Biochemist: The target is a DUF501 domain-containing protein from Hydrogenothermaceae, possibly just one domain: MIYDLGYIIYSRVNKQKQPNPTRYWLYDKKLDRLISKLEEKGEIKKISQIITEDEKIFNQMLNLHKKDIENRKRFVAENPDLPEVFKKALLDETVGIGGIKNYWEKPFKVKCLHLWTAYHLANKEFENFIGEYVLEKIKNLKD

The starting minibinder is: GSKKEMDREYDKFQAEEHNKAERKVEELKKQGLSKTEVNFRAADIRLDAMEKISDKYDELERRYSQ

Structure prediction before any mutation:
């Protein structure tokens, strides 16, 4: 299941709602476990190297960060009652998908495979190289 | 098999909880709340569903591992 949390999360530590740069959440324990097996095999580093070394793929992934930044701007505009702490965090253009800071730097910052798989499945405009790679690999792990 | 039965039970529970959560969100939209307040409360509803689904998986794993 993919959940759209709308850039909002509840902080149990602070007992209040906080801005969240991760909009789409994969929450399926079966799929989560399969993705974690790929991470244990070192696939994050391999994927980062592939993206870093292929300028076309790197630029496609970079554009997804930029699209999410534009979506955050739209969310702020559509929600004028947002606290200032939300506006400050969500309008920070140095932060991309999943809270990845300085997303334009090399090597490409993957963070986790769950993040990109969630975005890939949630919205056609966020279909991406990492999500395609993960879902293809998972077909082989179900054996 | 127990694994196939576990998967079927989990998938059913997950779909039911997701649908309940989304119906609650749709009811929120009818209450005259601001768009921001709807989004805040919808996030709570969806996070509660996610927690229930996680707890159910853990319950099923314990039951089907015996």
């Amino acid at each position: 299941m993919i959940y759209d949390l709308g850039y909002i999360i509840y902080s149990r530590v602070n007992k209040q709602k906080q801005p969240n740069p991760t909009r789409y959440w994969l929450y399926d324990k079966k799929l989560d476990r399969l993705i974690s097996k790929l991470e244990e095999k070192g696939e994050i580093k391999k994927i980062s190297q592939i993206i870093t070394e292929d300028e076309k793929i790197f630029n496609q992934m970079l554009n997804l960060h930029k699209k999410d930044i534009e979506n955050r701007k739209r969310f702020v505009a559509e929600n004028p009652d947002l606290p200032e702490v939300f506006k400050k965090a969500l309008l920070d253009e140095t932060v991309g998908i999943g809270g990845i800071k300085n997303y334009w730097e090399k090597p490409f910052k993957v963070k986790c495979l769950h993040l990109w798989t969630a975005y890939h499945l949630a919205n056609k405009e966020f279909e991406n190289f990492i999500g395609e790679y993960v879902l293809e690999k998972i077909k082989n792990l179900k054996d | 098999g127990s694994k196939k039965e576990m998967d079927r039970e989990y998938d059913k529970f997950q779909a039911e909880e997701h649908n309940k959560a989304e119906r609650k969100v749709e009811e929120l939209k009818k209450q005259g709340l601001s768009k921001t307040e709807v989004n805040f409360r919808a996030a709570d509803i969806r996070l509660d569903a996610m927690e229930k689904i996680s707890d159910k998986y853990d319950e099923l794993e314990r039951r089907y591992s015996q």

How does it sit?

Structural biologist: Two helices face the target. The first meets target Met1, Lys29 and Lys30. The second runs from target Phe75 and Asn79, across the strand residues Tyr3 and Trp25, to Arg33. Every structure here, and every gain, loss or tie, is calculated rather than measured.

Biochemist: Take Q14M with K35N. Binder Gln14 rests on target Met1, and binder Lys35 forms a salt bridge with target Glu78.

Structural biologist: Predicted binding is improved, and this mutant becomes the template, the design that further substitutions build on. Met14 lies against target Tyr27 and Asp28, while Asn35 hydrogen-bonds to the Glu78 backbone. Methionine may suit the aromatic neighbor, but either substitution could be responsible.

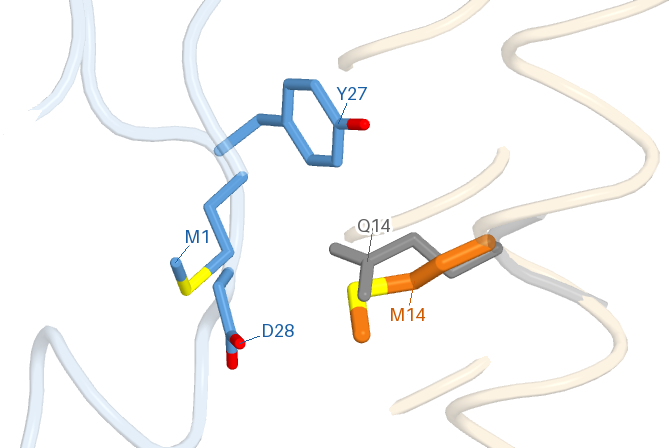
Q14M near target Met1, Tyr27 and Asp28, with the old side chain gray, the new one orange and target residues blue. Each close-up shows one of several predicted models, with close polar atoms joined by dashes; a bond that most other predictions lack is treated as absent in the text.

Biochemist: What about Y10F and A49Q? Binder Tyr10 hydrogen-bonds to the backbone of target Lys29 and touches Lys30, while binder Ala49 contacts target Tyr3.

Structural biologist: The pair scores below the template. Phe10 touches both lysines and Gln49 still meets Tyr3. Phenylalanine lacks the hydroxyl for that hydrogen bond, a plausible cost, though Gln49 may contribute.

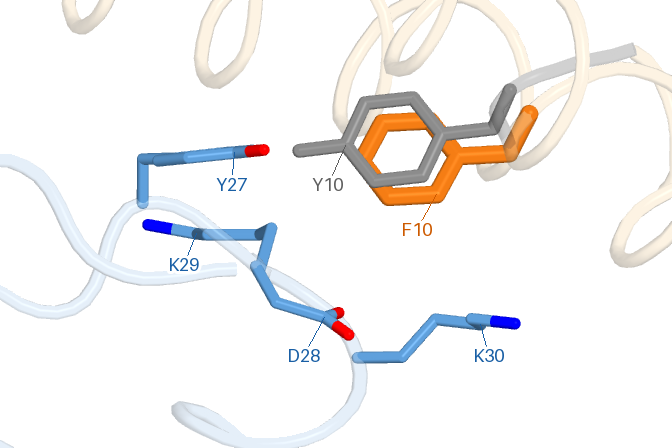
Y10F beside target Tyr27, Asp28, Lys29 and Lys30.

Biochemist: And R41Q? Binder Arg41 has no lasting contact with the target.

Structural biologist: Predicted binding is essentially unchanged, so the template stays. Glutamine makes no steady contact either.

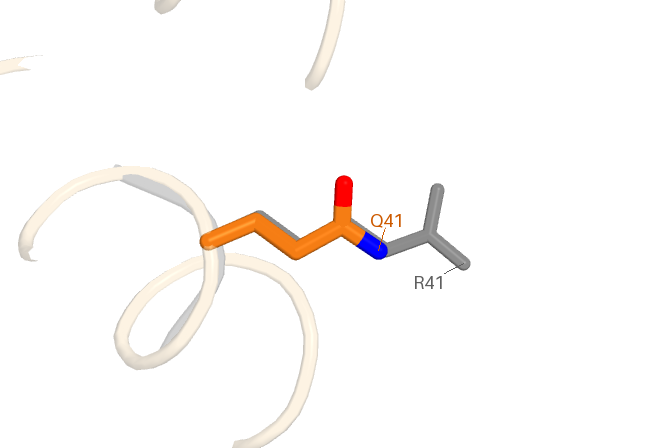
R41Q, with no target residue near enough to show.

Biochemist: D11Q and D58Q remove binder carboxylates that pair with target Lys30 and Lys29, respectively.

Structural biologist: That is expected to hurt. Gln11 only grazes target Asp28, and Gln58 finds no stable partner. Binder Asp7 picks up Lys30, but neutral amides probably suit this basic patch less well. The two effects can't be separated.

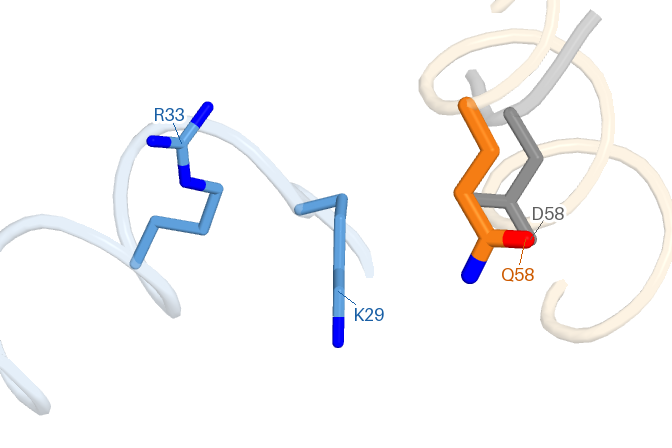
D58Q near target Lys29 and Arg33.

Biochemist: What does F40K do? Binder Phe40 nestles among target Ile8, Lys17, Leu82 and Phe86.

Structural biologist: It is predicted to weaken binding. Lys40 merely brushes Lys17. The likely problem is trading a ring that covers a largely hydrophobic patch for a positive charge beside another lysine.

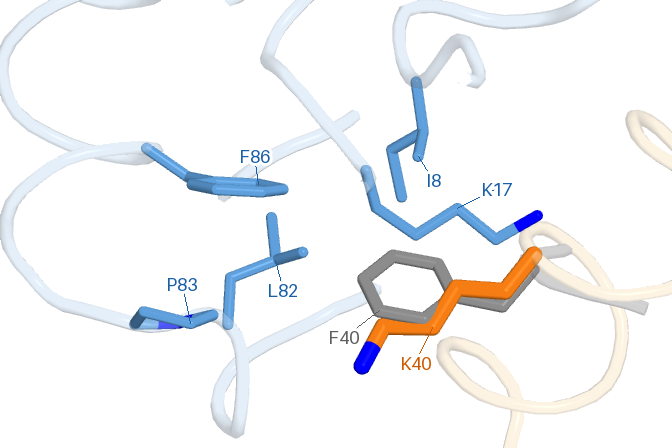
F40K among target Ile8, Lys17, Leu82, Pro83 and Phe86.

Biochemist: Then Y57S, where binder Tyr57 lies across target Lys29, Lys30 and Arg33?

Structural biologist: Predicted binding is sharply reduced. Serine reaches only Lys29. Those long side chains offer hydrocarbon stems and positive charges, both good partners for an aromatic ring, and serine presumably cannot cover them.

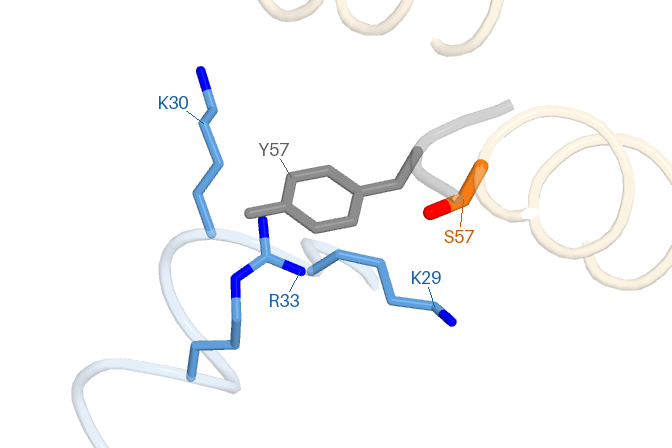
Y57S against target Lys29, Lys30 and Arg33.

Biochemist: How about E17L? Binder Glu17 hardly reaches target Tyr3.

Structural biologist: It scores about level and isn't kept. Leucine stays just as peripheral, apparently gaining no useful hydrophobic contact.

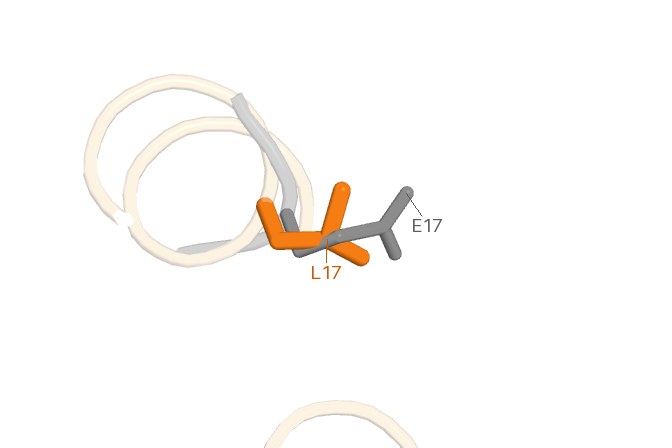
E17L, with no target residue close enough to draw.

Biochemist: Consider A43E, E51A and D58S together. Binder Ala43 sits on target Ile8, while binder Glu51 and Asp58 pair with target Arg12 and Lys29.

Structural biologist: The calculation strongly disfavors this mutant and cannot place it reliably, so there are no new contacts to read. Crowding a carboxylate against Ile8 could be costly, as could removing salt bridges, but no single cause is established.

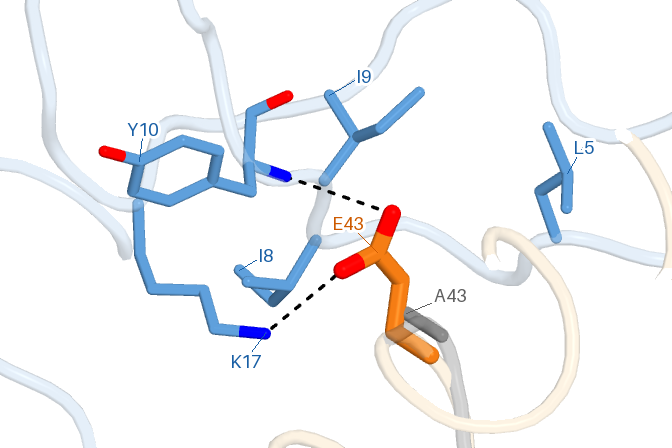
A43E near target Leu5, Ile8, Ile9, Tyr10 and Lys17.

Biochemist: What of A21E with Y57R? Binder Ala21 skims target Tyr3, and Tyr57 covers the basic patch.

Structural biologist: Predicted binding is reduced. Glu21 gains a hydrogen bond to Tyr3, but Arg57 scarcely meets target Lys30, and binder Tyr10 and Asp11 lose their hold there. Losing the ring would fit the serine result, perhaps with added charge repulsion, although Glu21 isn't examined alone.

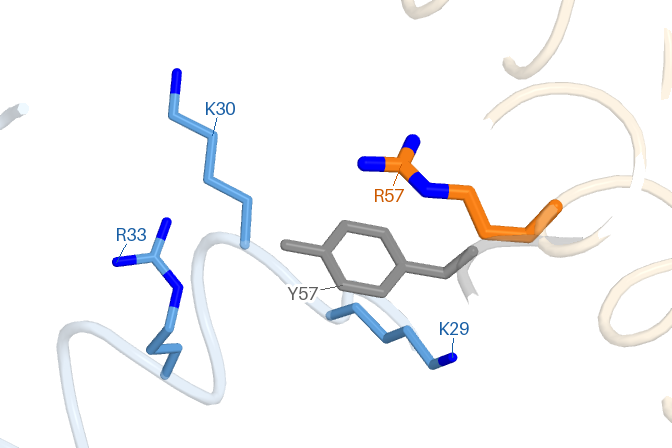
Y57R beside target Lys29, Lys30 and Arg33.

Biochemist: Now N35K and R46L. Binder Asn35 bonds to the target's Glu78 backbone. Binder Arg46 lies on target Tyr3 and Leu5 and hydrogen-bonds to the Asp4 backbone.

Structural biologist: The calculation finds little difference, and the template stands. Lys35 touches target Glu78 and Asn79, and Leu46 keeps the Tyr3 and Leu5 contacts. Both backbone bonds go, so they may matter little, or opposing effects may cancel.

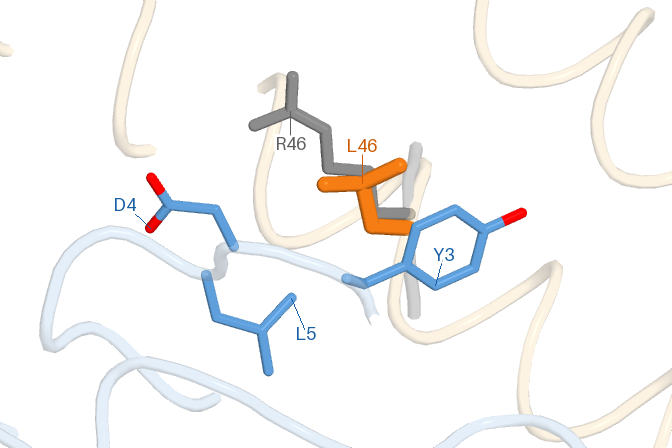
R46L by target Tyr3, Asp4 and Leu5.

Biochemist: And I53R? Binder Ile53 leans on target Tyr27.

Structural biologist: It scores below the template. Arginine reaches both Tyr27 and target Tyr3, but binder Tyr10 loses its contacts with target Lys29 and Lys30. The longer, charged side chain may unsettle the neighboring helix.

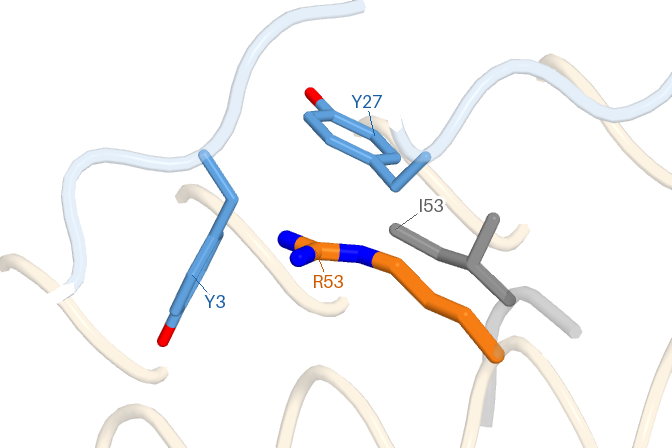
I53R near target Tyr3 and Tyr27.

Biochemist: D7G comes with E61R. Binder Asp7 is barely within reach of target Lys30, and binder Glu61 pairs with target Arg33.

Structural biologist: Predicted binding hardly moves, so neither is kept. Gly7 remains marginal, and Arg61 rests against Arg33 despite their like charges. That salt bridge seems dispensable, perhaps because it is at the edge of the interface.

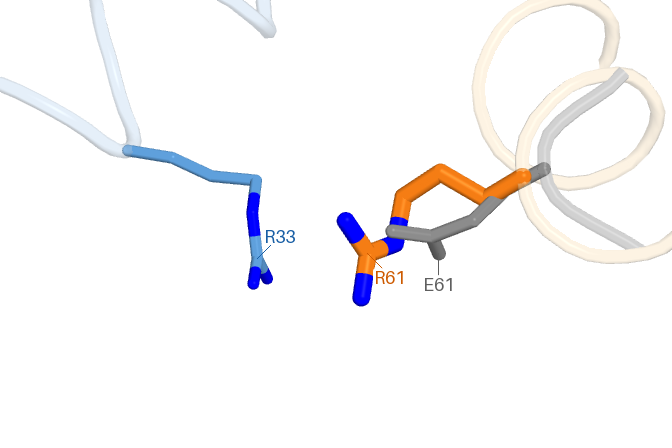
E61R next to target Arg33.

Biochemist: What happens with T36G? Binder Thr36 hydrogen-bonds to target Asn79 and Asp81 and touches Leu82.

Structural biologist: The mutant roughly ties with the template and is set aside. Glycine retains only a faint contact with Asn79. Binder Phe40 gains contacts with target Ile9 and Tyr10, which might compensate, but the tie is not clearly explained.

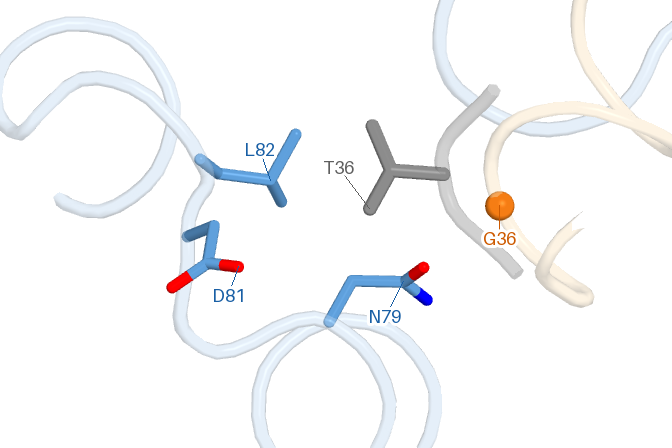
T36G near target Asn79, Asp81 and Leu82.

Biochemist: And R46L alone, replacing the arginine that meets target Tyr3, Leu5 and the Asp4 backbone?

Structural biologist: This is predicted to strengthen binding and becomes the template. Leucine keeps Tyr3 and Leu5, while binder Asp7, Tyr10 and His18 gain polar bonds to target Lys30, Asp28 and Tyr3, respectively. Hydrophobic packing seems sufficient here. The earlier tie suggests that N35K offset the benefit.

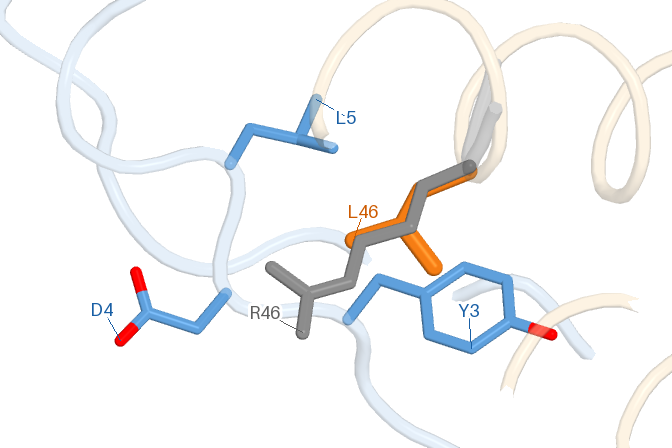
R46L against target Tyr3, Asp4 and Leu5.

Biochemist: What about H18F, L46V and S54M? Binder His18 hydrogen-bonds to target Tyr3 and touches Tyr27, Leu46 covers target Tyr3 and Leu5, and binder Ser54 grazes target Lys29.

Structural biologist: They score far below the template. Phe18 keeps only packing on Tyr3, Val46 retains both partners, and Met54 meets Tyr27 and Lys29. The lost hydrogen bond, valine's poorer fit to a helix or crowding by methionine could each contribute.

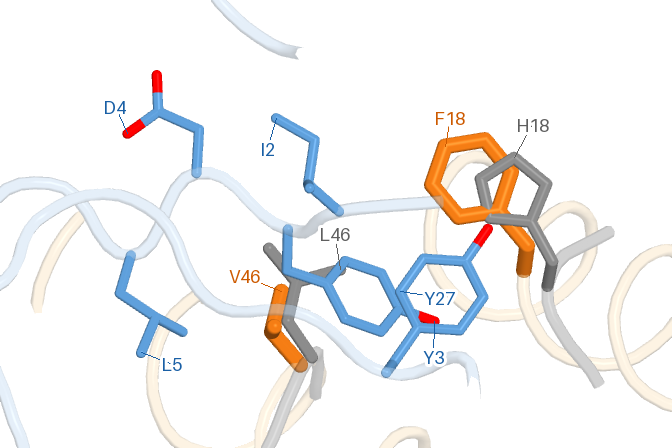
H18F and L46V near target Ile2, Tyr3, Asp4, Leu5 and Tyr27.

Biochemist: Then K24R with L46R? Binder Lys24 has no steady partner, and Leu46 sits on target Tyr3 and Leu5.

Structural biologist: The calculation disfavors it. Arg24 is equally detached. Arg46 regains the bond to target Asp4, but the links from binder Asp7 to target Lys30 and binder Tyr10 to target Asp28 disappear. This probably just undoes the leucine's gain.

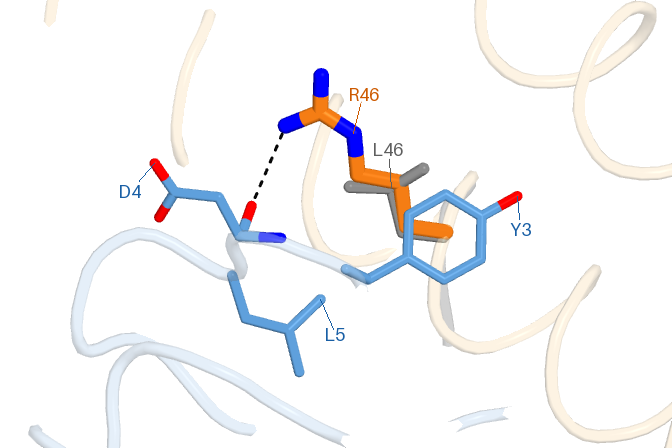
L46R beside target Tyr3, Asp4 and Leu5.

Biochemist: And D44P, L46R and D58S? In this template, binder Asp44 pairs with target Lys17, Leu46 touches target Tyr3 and Leu5, and binder Asp58 pairs with target Arg33.

Structural biologist: Predicted binding is improved, and all three are kept. Pro44 presses against target Tyr10 and Lys17, Arg46 stays on Tyr3 and Leu5, and Ser58 has no steady contact. Proline usually strains a helix, but its ring may fit this surface. Since arginine was otherwise less favored than leucine, the gain plausibly comes from Pro44 or Ser58, though neither is isolated.

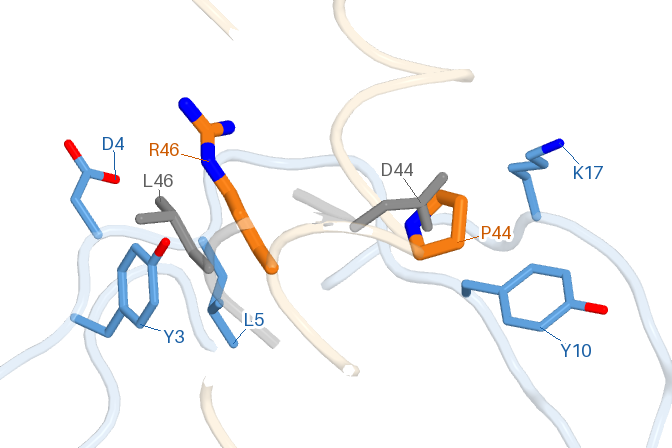
L46R and D44P near target Tyr3, Asp4, Leu5, Tyr10 and Lys17.

Biochemist: Which design is best overall?

Structural biologist: That one, which scores far above the start and has a confidently predicted interface. Its net substitutions are Q14M, K35N, D44P and D58S: GSKKEMDREYDKFMAEEHNKAERKVEELKKQGLSNTEVNFRAAPIRLDAMEKISDKYSELERRYSQ

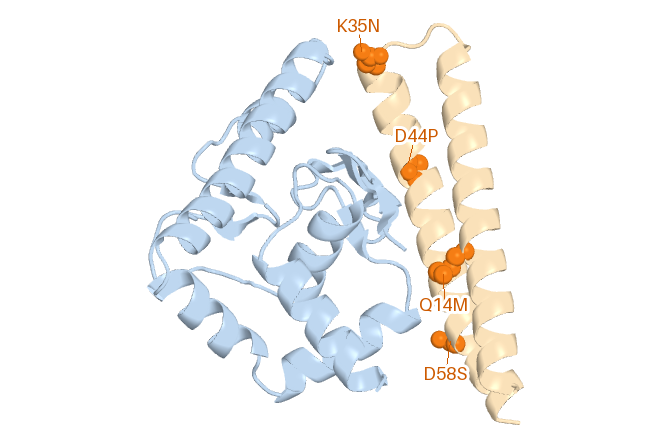
The final complex, with the target pale blue, the binder pale orange and side chains differing from the start as orange spheres.

Biochemist: So what does this target want?

Structural biologist: The predictions favor an aromatic ring at binder position 57, across target Lys29, Lys30 and Arg33, and another at 40, on the Ile8, Leu82 and Phe86 patch. They prefer isoleucine to arginine at 53, against target Tyr27. At 46, over target Tyr3 and Leu5, leucine wins the direct comparison, although the best design carries arginine.

Combined substitutions give weaker support for binder Met14, Asn35 and Pro44, and for keeping Tyr10's hydroxyl, His18, a small residue at 43, and acids at 11 and 51 facing target Lys30 and Arg12. Binder positions 17, 36, 41 and 61 appear tolerant. The calculations argue against shrinking Tyr57, putting positive charge at 40, 53 or 57, or assuming that every salt bridge is worth keeping.